Client: What is the target, and where does the binder sit?

Consultant: It is RraB, a ribonuclease E inhibitor from Pseudomonadota. The binder, a nanobody, is modelled against several strands, a neighboring helix and the chain's tail. The structures are computed rather than measured, so every effect on binding is a prediction.

Client: Here are the sequences, numbered sequentially rather than by an antibody scheme.

Target: MARDYEQFPDDENGDVLFRMMEHGDNLSKRREVNFSVVFPTDEAALEFAVHLLKNGQKVSLSPNEVTAHPNMIPSHENITGYENLLATDAAKWDGRNDGWGSFQQD

Starting nanobody: EVQLVESGGGVVQPGGSLRLSCVASRISYGKGRMAWYRQTPGNQRDWLATISARGDADYADSVKGRFTVSRDNAKNTVYLQMNSLRPEDTALYYCRDKLFDYWGQGTLVTVSS

Here is the predicted structure of the unmutated complex.
Amino acid sequence: MARDYEQFPDDENGDVLFRMMEHGDNLSKRREVNFSVVFPTDEAALEFAVHLLKNGQKVSLSPNEVTAHPNMIPSHENITGYENLLATDAAKWDGRNDGWGSFQQD
Amino acid sequence: EVQLVESGGGVVQPGGSLRLSCVASRISYGKGRMAWYRQTPGNQRDWLATISARGDADYADSVKGRFTVSRDNAKNTVYLQMNSLRPEDTALYYCRDKLFDYWGQGTLVTVSS
Repeated sequence: MARDYEQFPDDENGDVLFRMMEHGDNLSKRREVNFSVVFPTDEAALEFAVHLLKNGQKVSLSPNEVTAHPNMIPSHENITGYENLLATDAAKWDGRNDGWGSFQQD
Repeated sequence: EVQLVESGGGVVQPGGSLRLSCVASRISYGKGRMAWYRQTPGNQRDWLATISARGDADYADSVKGRFTVSRDNAKNTVYLQMNSLRPEDTALYYCRDKLFDYWGQGTLVTVSS
């Protein structure tokens, strides 16, 4: 099937989302999407986790890493927008995005 | 159900090579970190390599220069290329999805004359 580049722009996130759809993921279904951010120290990760918690985000913490768990429809706009939000907020602690994913929805 | 499935293990002579694969199902990878571990009987799992979402790899000293991790996000697959294998590389090899904290069941590698 031909790729709709408006729904699946020609970038890394668009590639991933297109492949999710091709493997049977129902992208119209809201689900929890996990976004990882990695930090130079455990302390930076903890402080960032607290920052996200104070802003109402569901998070989990492991050494040097915070995972945010927003509930969303995984459109390209929502995925990329949330990635950019995390990158902007994490910059204070020298954090870097380190990927995202979700469980497949039928 | 969610599964990580390792494959490519087997018996090989010292100095030989093997390529392991780890395929994920029902997890839709964006750009999560993946890792390889190995375990010998009676011991804890030893970390071997991690590959970031962008493909940047990091290795344990014991395998640096001999093992290479790579990924194909379109196939939900991570690979471990193992070269210059030694008898001490004999172990059960596991992949781990750091983002969802899942482990595979392991694939056995035996390096023997």

Each round makes replacements in the incumbent, the best nanobody so far. What does Lys31 to Tyr do in CDR1?

Consultant: Predicted binding is about the same, so Lys31 stays. Lysine forms salt bridges with target Glu12 and Glu83 and backbone hydrogen bonds with Gly99 and Trp100; tyrosine only grazes the target. New contacts elsewhere, including binder Tyr29 against target Met20 and His23, may compensate.

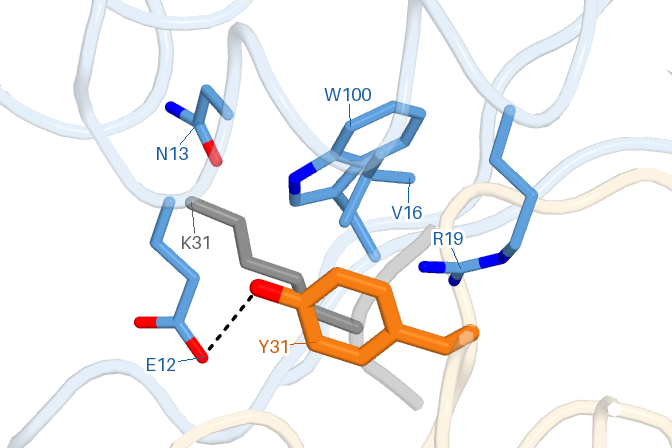
Lys31 to Tyr near target Glu12 and Trp100, with the old side chain gray and overlaid on the new pose, the new one orange and target residues blue. Each close-up shows one of several predicted models, with close polar atoms joined by dashes; some don't hold up in repeat predictions, and the text doesn't count them.

Client: What about Ser28 to His in CDR1 with Ala53 to Gly in CDR2?

Consultant: The pair is predicted to improve binding and becomes the incumbent. Histidine keeps serine's contact with target Met20 and backbone bond to Ser102, and adds packing and a hydrogen bond with Gln104. Gly53 gains a backbone bond to target Asp98, which alanine only brushes. This round cannot divide the credit.

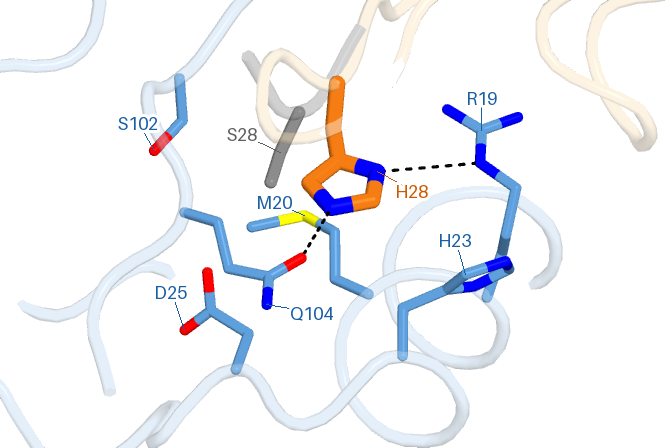
Ser28 to His, with target Met20, Ser102 and Gln104.

Client: And His28 to Glu with Phe100 to Leu in CDR3?

Consultant: Predicted affinity falls. Glutamate keeps target Met20 but loses Ser102 and Gln104, while leucine keeps Ser102 and Phe103 but loses Gly101. Either replacement could be responsible.

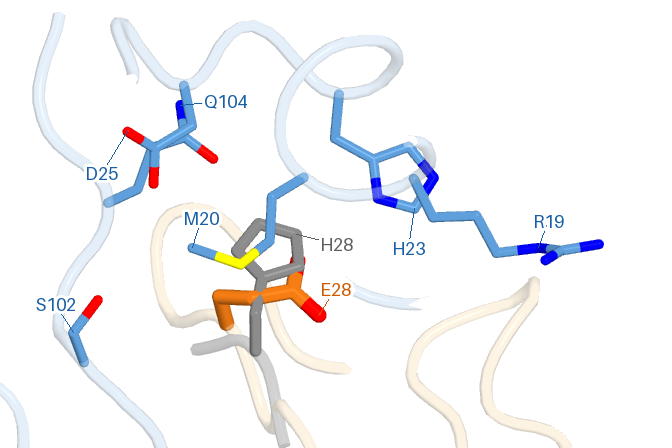
His28 to Glu, with target Met20, Ser102 and Gln104.

Client: How does His28 to Arg fare?

Consultant: It is predicted to bind more weakly. Arginine makes the same contacts with target Met20, Ser102 and Gln104, so these don't explain the loss. Perhaps a compact ring fits better than a long, flexible chain.

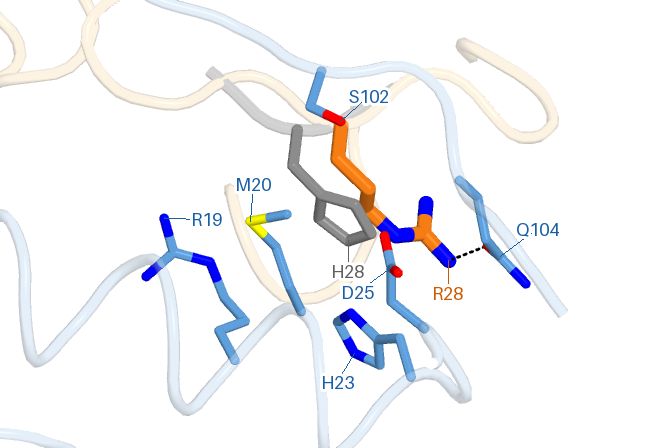
His28 to Arg, with target Met20, Ser102 and Gln104.

Client: And His28 to Asn?

Consultant: Predicted binding is weaker. Asparagine keeps target Met20 and Ser102 and gains hydrogen bonds to Arg19 and Asp25, but loses Gln104. The new bonds apparently cannot replace the ring's fit.

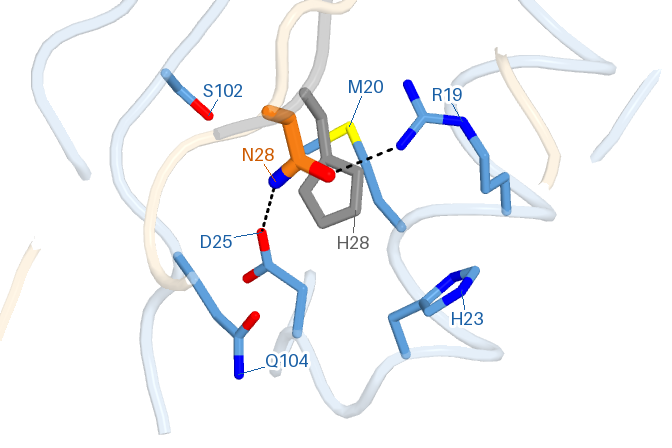
His28 to Asn, with target Arg19, Asp25 and Gln104.

Client: What happens with Leu99 to Ser in CDR3?

Consultant: It is predicted to impair binding. Leucine lies against target Asn34, Trp100 and Gly101, whereas serine offers just a backbone bond to Asn34. Losing that nonpolar cover probably accounts for the drop.

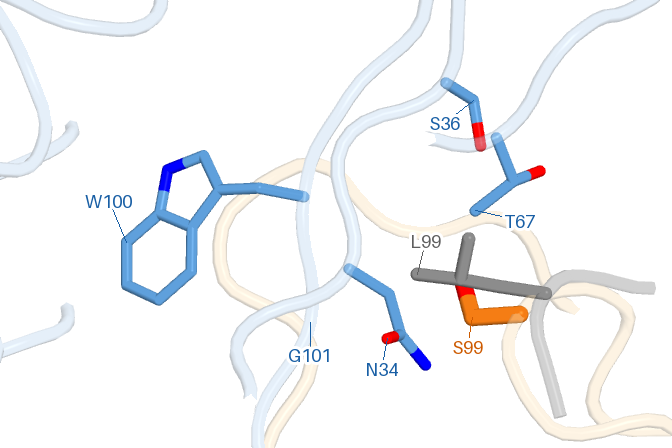
Leu99 to Ser, with target Asn34, Trp100 and Gly101.

Client: Next door, what about Phe100 to Trp?

Consultant: Predicted affinity falls. Both rings rest on target Gly101, Ser102 and Phe103, so the contacts offer no clear reason. The larger ring may add bulk without finding useful surface.

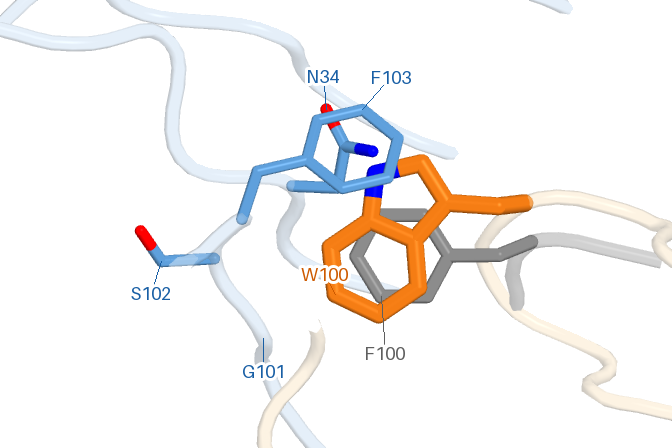
Binder Phe100 to Trp, with target Gly101, Ser102 and Phe103.

Client: What does Arg26 to Phe do in CDR1?

Consultant: That design is predicted to bind more weakly. Arginine lies along target Gln104, bonds to its backbone and forms a salt bridge with Asp106. Phenylalanine only skims Gln104 and has no charge to offer the acidic tail, a likely cause.

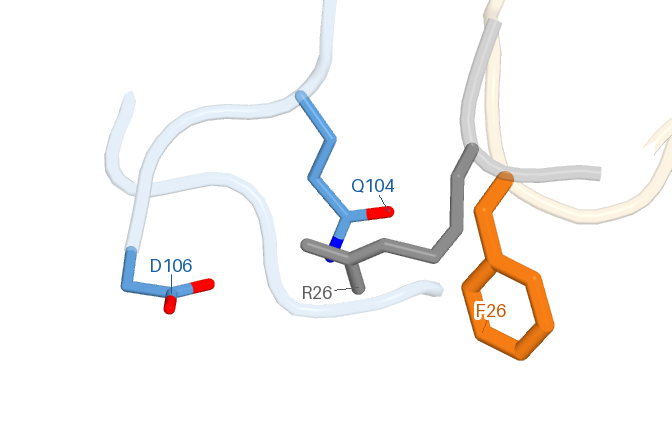
Arg26 to Phe, with target Gln104 and Asp106.

Client: And Tyr29 to Phe, in the same loop?

Consultant: Removing the hydroxyl is predicted to impair binding. Both rings make only glancing contact around target Trp100 and Gly101, and binder His28 even gains a hydrogen bond to target Asp25. The contacts leave this loss unexplained.

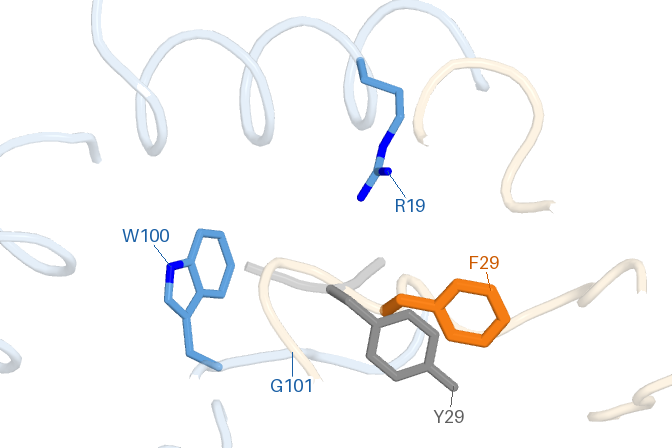
Tyr29 to Phe, with target Arg19, Trp100 and Gly101.

Client: How about Gly53 to Thr?

Consultant: Predicted affinity is essentially unchanged, and Gly53 stays. Threonine loses the backbone bond to target Asp98 and only brushes Glu12, which suggests that bond contributes little.

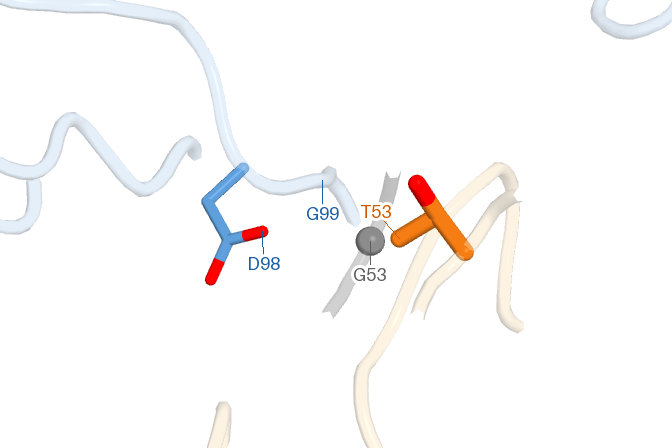
Gly53 to Thr, with target Asp98 and Gly99.

Client: What comes of Gly30 to Ser in CDR1?

Consultant: Predicted binding is far stronger, making this the incumbent. Serine keeps glycine's backbone bond with target Trp100, adds another hydrogen bond to that backbone and nestles against the residue. Binder Arg33, Arg54 and Leu99 also gain contacts, with target Ser36, Asp98 and Asn34 respectively. A small hydroxyl side chain plausibly fastens the loop to the strand while limiting glycine's flexibility.

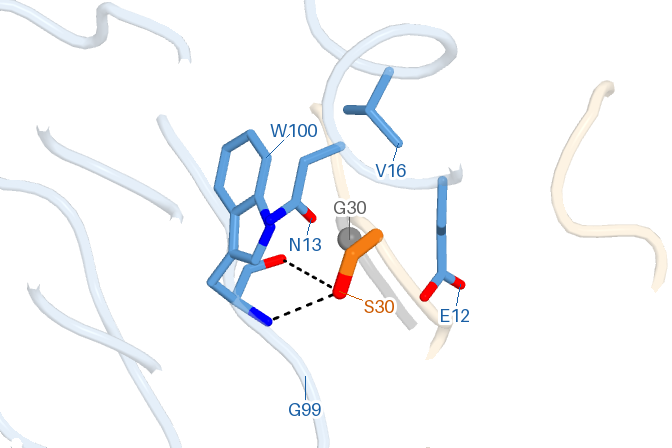
Gly30 to Ser, with target Val16, Gly99 and Trp100.

Client: And Arg33 to Trp, also in CDR1?

Consultant: Predicted affinity falls sharply. Arginine touches target Ser36 and forms salt bridges with Glu65 and Asp98, while tryptophan finds no lasting contact. This acidic patch appears to need a long, positively charged partner.

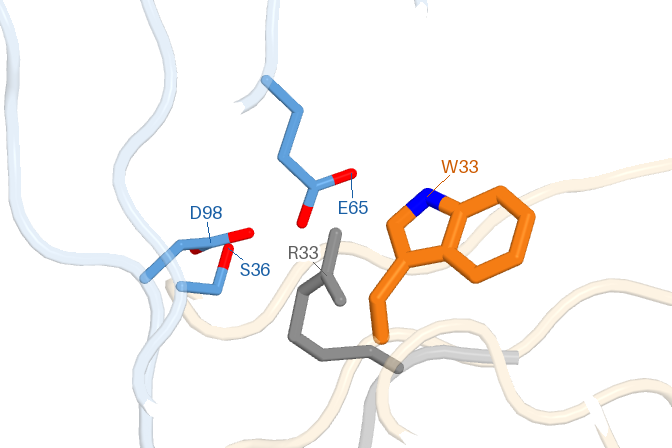
Arg33 to Trp, with target Ser36, Glu65 and Asp98.

Client: What about Ser30 to Ala with Leu99 to Met?

Consultant: Together they are predicted to impair binding. Alanine still touches target Trp100, keeps the backbone bond and adds Val16, but lacks the hydroxyl's hydrogen bond. Methionine keeps target Asn34 and Trp100 but loses Ser36 and Gly101. Binder Arg33 also loses its salt bridge to target Asp98. Neither replacement can be blamed alone.

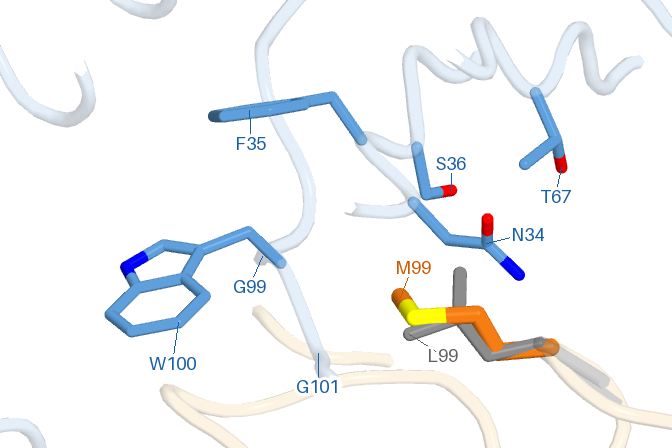
Leu99 to Met, with target Asn34, Ser36, Trp100 and Gly101.

Client: How does Arg26 to Asn do?

Consultant: It is predicted to bind more weakly. Like phenylalanine, asparagine loses the backbone bond to target Gln104 and the salt bridge to Asp106. Polarity alone seems insufficient without arginine's reach and charge.

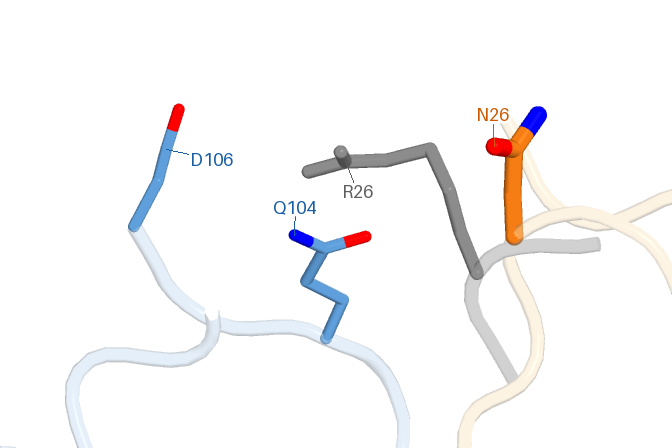
Arg26 to Asn, with target Gln104 and Asp106.

Client: And Arg33 to Asn with Leu99 to Ser?

Consultant: Predicted binding is much weaker. Asparagine trades the salt bridges to target Glu65 and Asp98 for a hydrogen bond to Asp98. Serine only grazes target Asn34 and Ser36, giving up leucine's packing. Both losses fit earlier rounds, though their shares here are unknown.

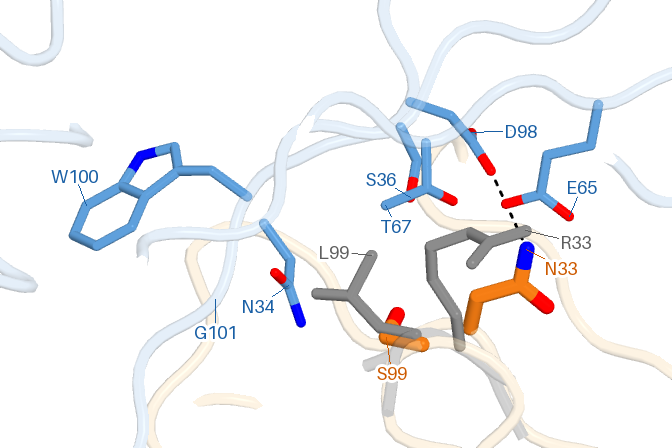
Arg33 to Asn and Leu99 to Ser, with target Asn34, Ser36, Glu65 and Asp98.

Client: What if His28 to Ser restores the starting residue?

Consultant: Predicted affinity drops steeply. Serine keeps target Met20 and the Ser102 backbone bond but loses His23 and Gln104. This isolates histidine's value in the incumbent, where its ring seems to span the gap between the target's helix and tail.

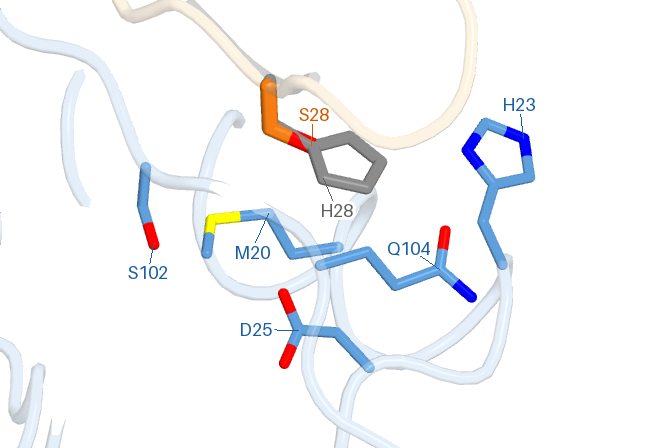
His28 to Ser, with target Met20, His23, Ser102 and Gln104.

Client: What does Ser52 to Trp do in CDR2?

Consultant: It is predicted to bind more tightly and becomes the incumbent. Serine only brushes target Asp98, whereas tryptophan reaches Val38, probably covering nonpolar surface at the edge of the site. Binder Arg33's contact with target Ser36 also becomes a hydrogen bond.

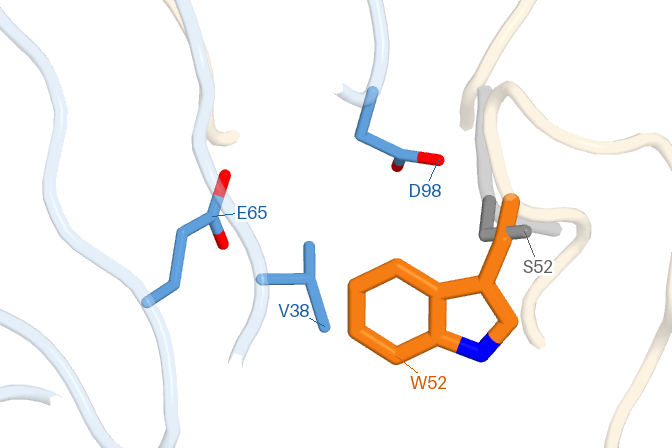
Ser52 to Trp, with target Val38, Glu65 and Asp98.

Client: And Asp56 to Gly, further along CDR2?

Consultant: Predicted binding holds level, so Asp56 stays. Neither residue makes lasting contact with the target, so removing the charge presumably has little to act on.

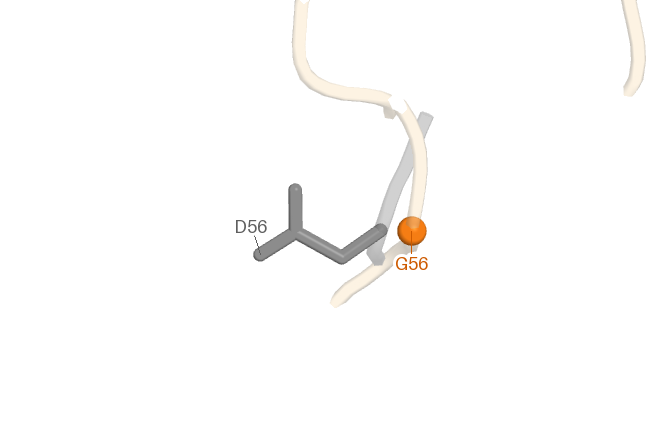
Asp56 to Gly, with no target residue near enough to draw.

Client: What about Ala57 to Thr beside it?

Consultant: Predicted affinity hardly moves, and Ala57 stays. Neither alanine nor the larger, polar threonine engages the target steadily.

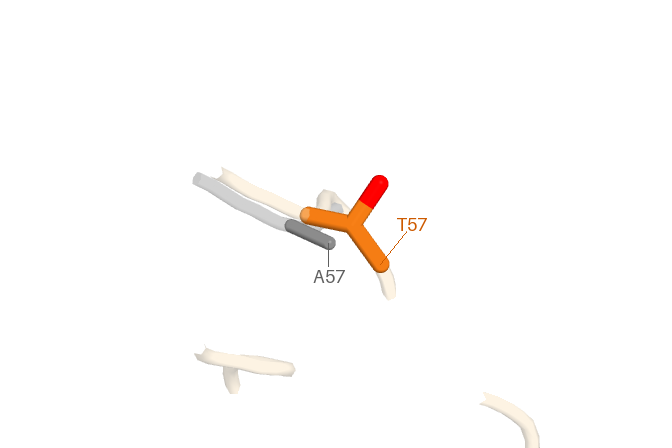
Ala57 to Thr, with no target residue within drawing range.

Client: Which design is best overall?

Consultant: The one carrying Ser28 to His, Gly30 to Ser, Ser52 to Trp and Ala53 to Gly. It is predicted to bind far more tightly than the starting nanobody, with a confidently modelled interface.

Final nanobody: EVQLVESGGGVVQPGGSLRLSCVASRIHYSKGRMAWYRQTPGNQRDWLATIWGRGDADYADSVKGRFTVSRDNAKNTVYLQMNSLRPEDTALYYCRDKLFDYWGQGTLVTVSS

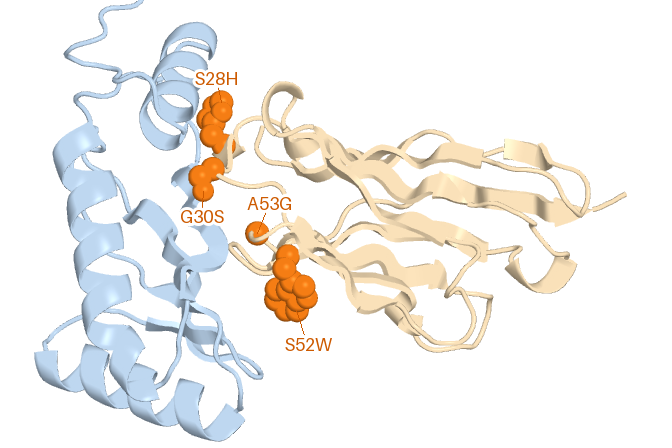
The final complex, with the target pale blue, the binder pale orange and side chains that differ from the start as orange spheres.

Client: So what does this target want from a binder?

Consultant: The predictions favor a CDR1 that bonds along the target's backbone from Trp100 to Gln104. On the binder, that means a small hydroxyl side chain at 30 and histidine at 28, whose ring meets target Met20, His23 and Gln104. They also favor long, positive side chains facing acids: binder Arg33 for target Glu65 and Asp98, and binder Arg26 for target Asp106.

Packing comes from binder Leu99 against target Asn34, Ser36 and Trp100, binder Phe100 against target Gly101 to Phe103, and binder Trp52 against target Val38. Binder Val2, Ile27 and Tyr102 also meet target Phe103, though no round tests them.

The predictions argue against neutralizing either arginine, exchanging histidine at 28, removing Tyr29's hydroxyl, shrinking Leu99 or enlarging Phe100. Binder positions 31, 53, 56 and 57 tolerate the single replacements tried, with no clear predicted gain.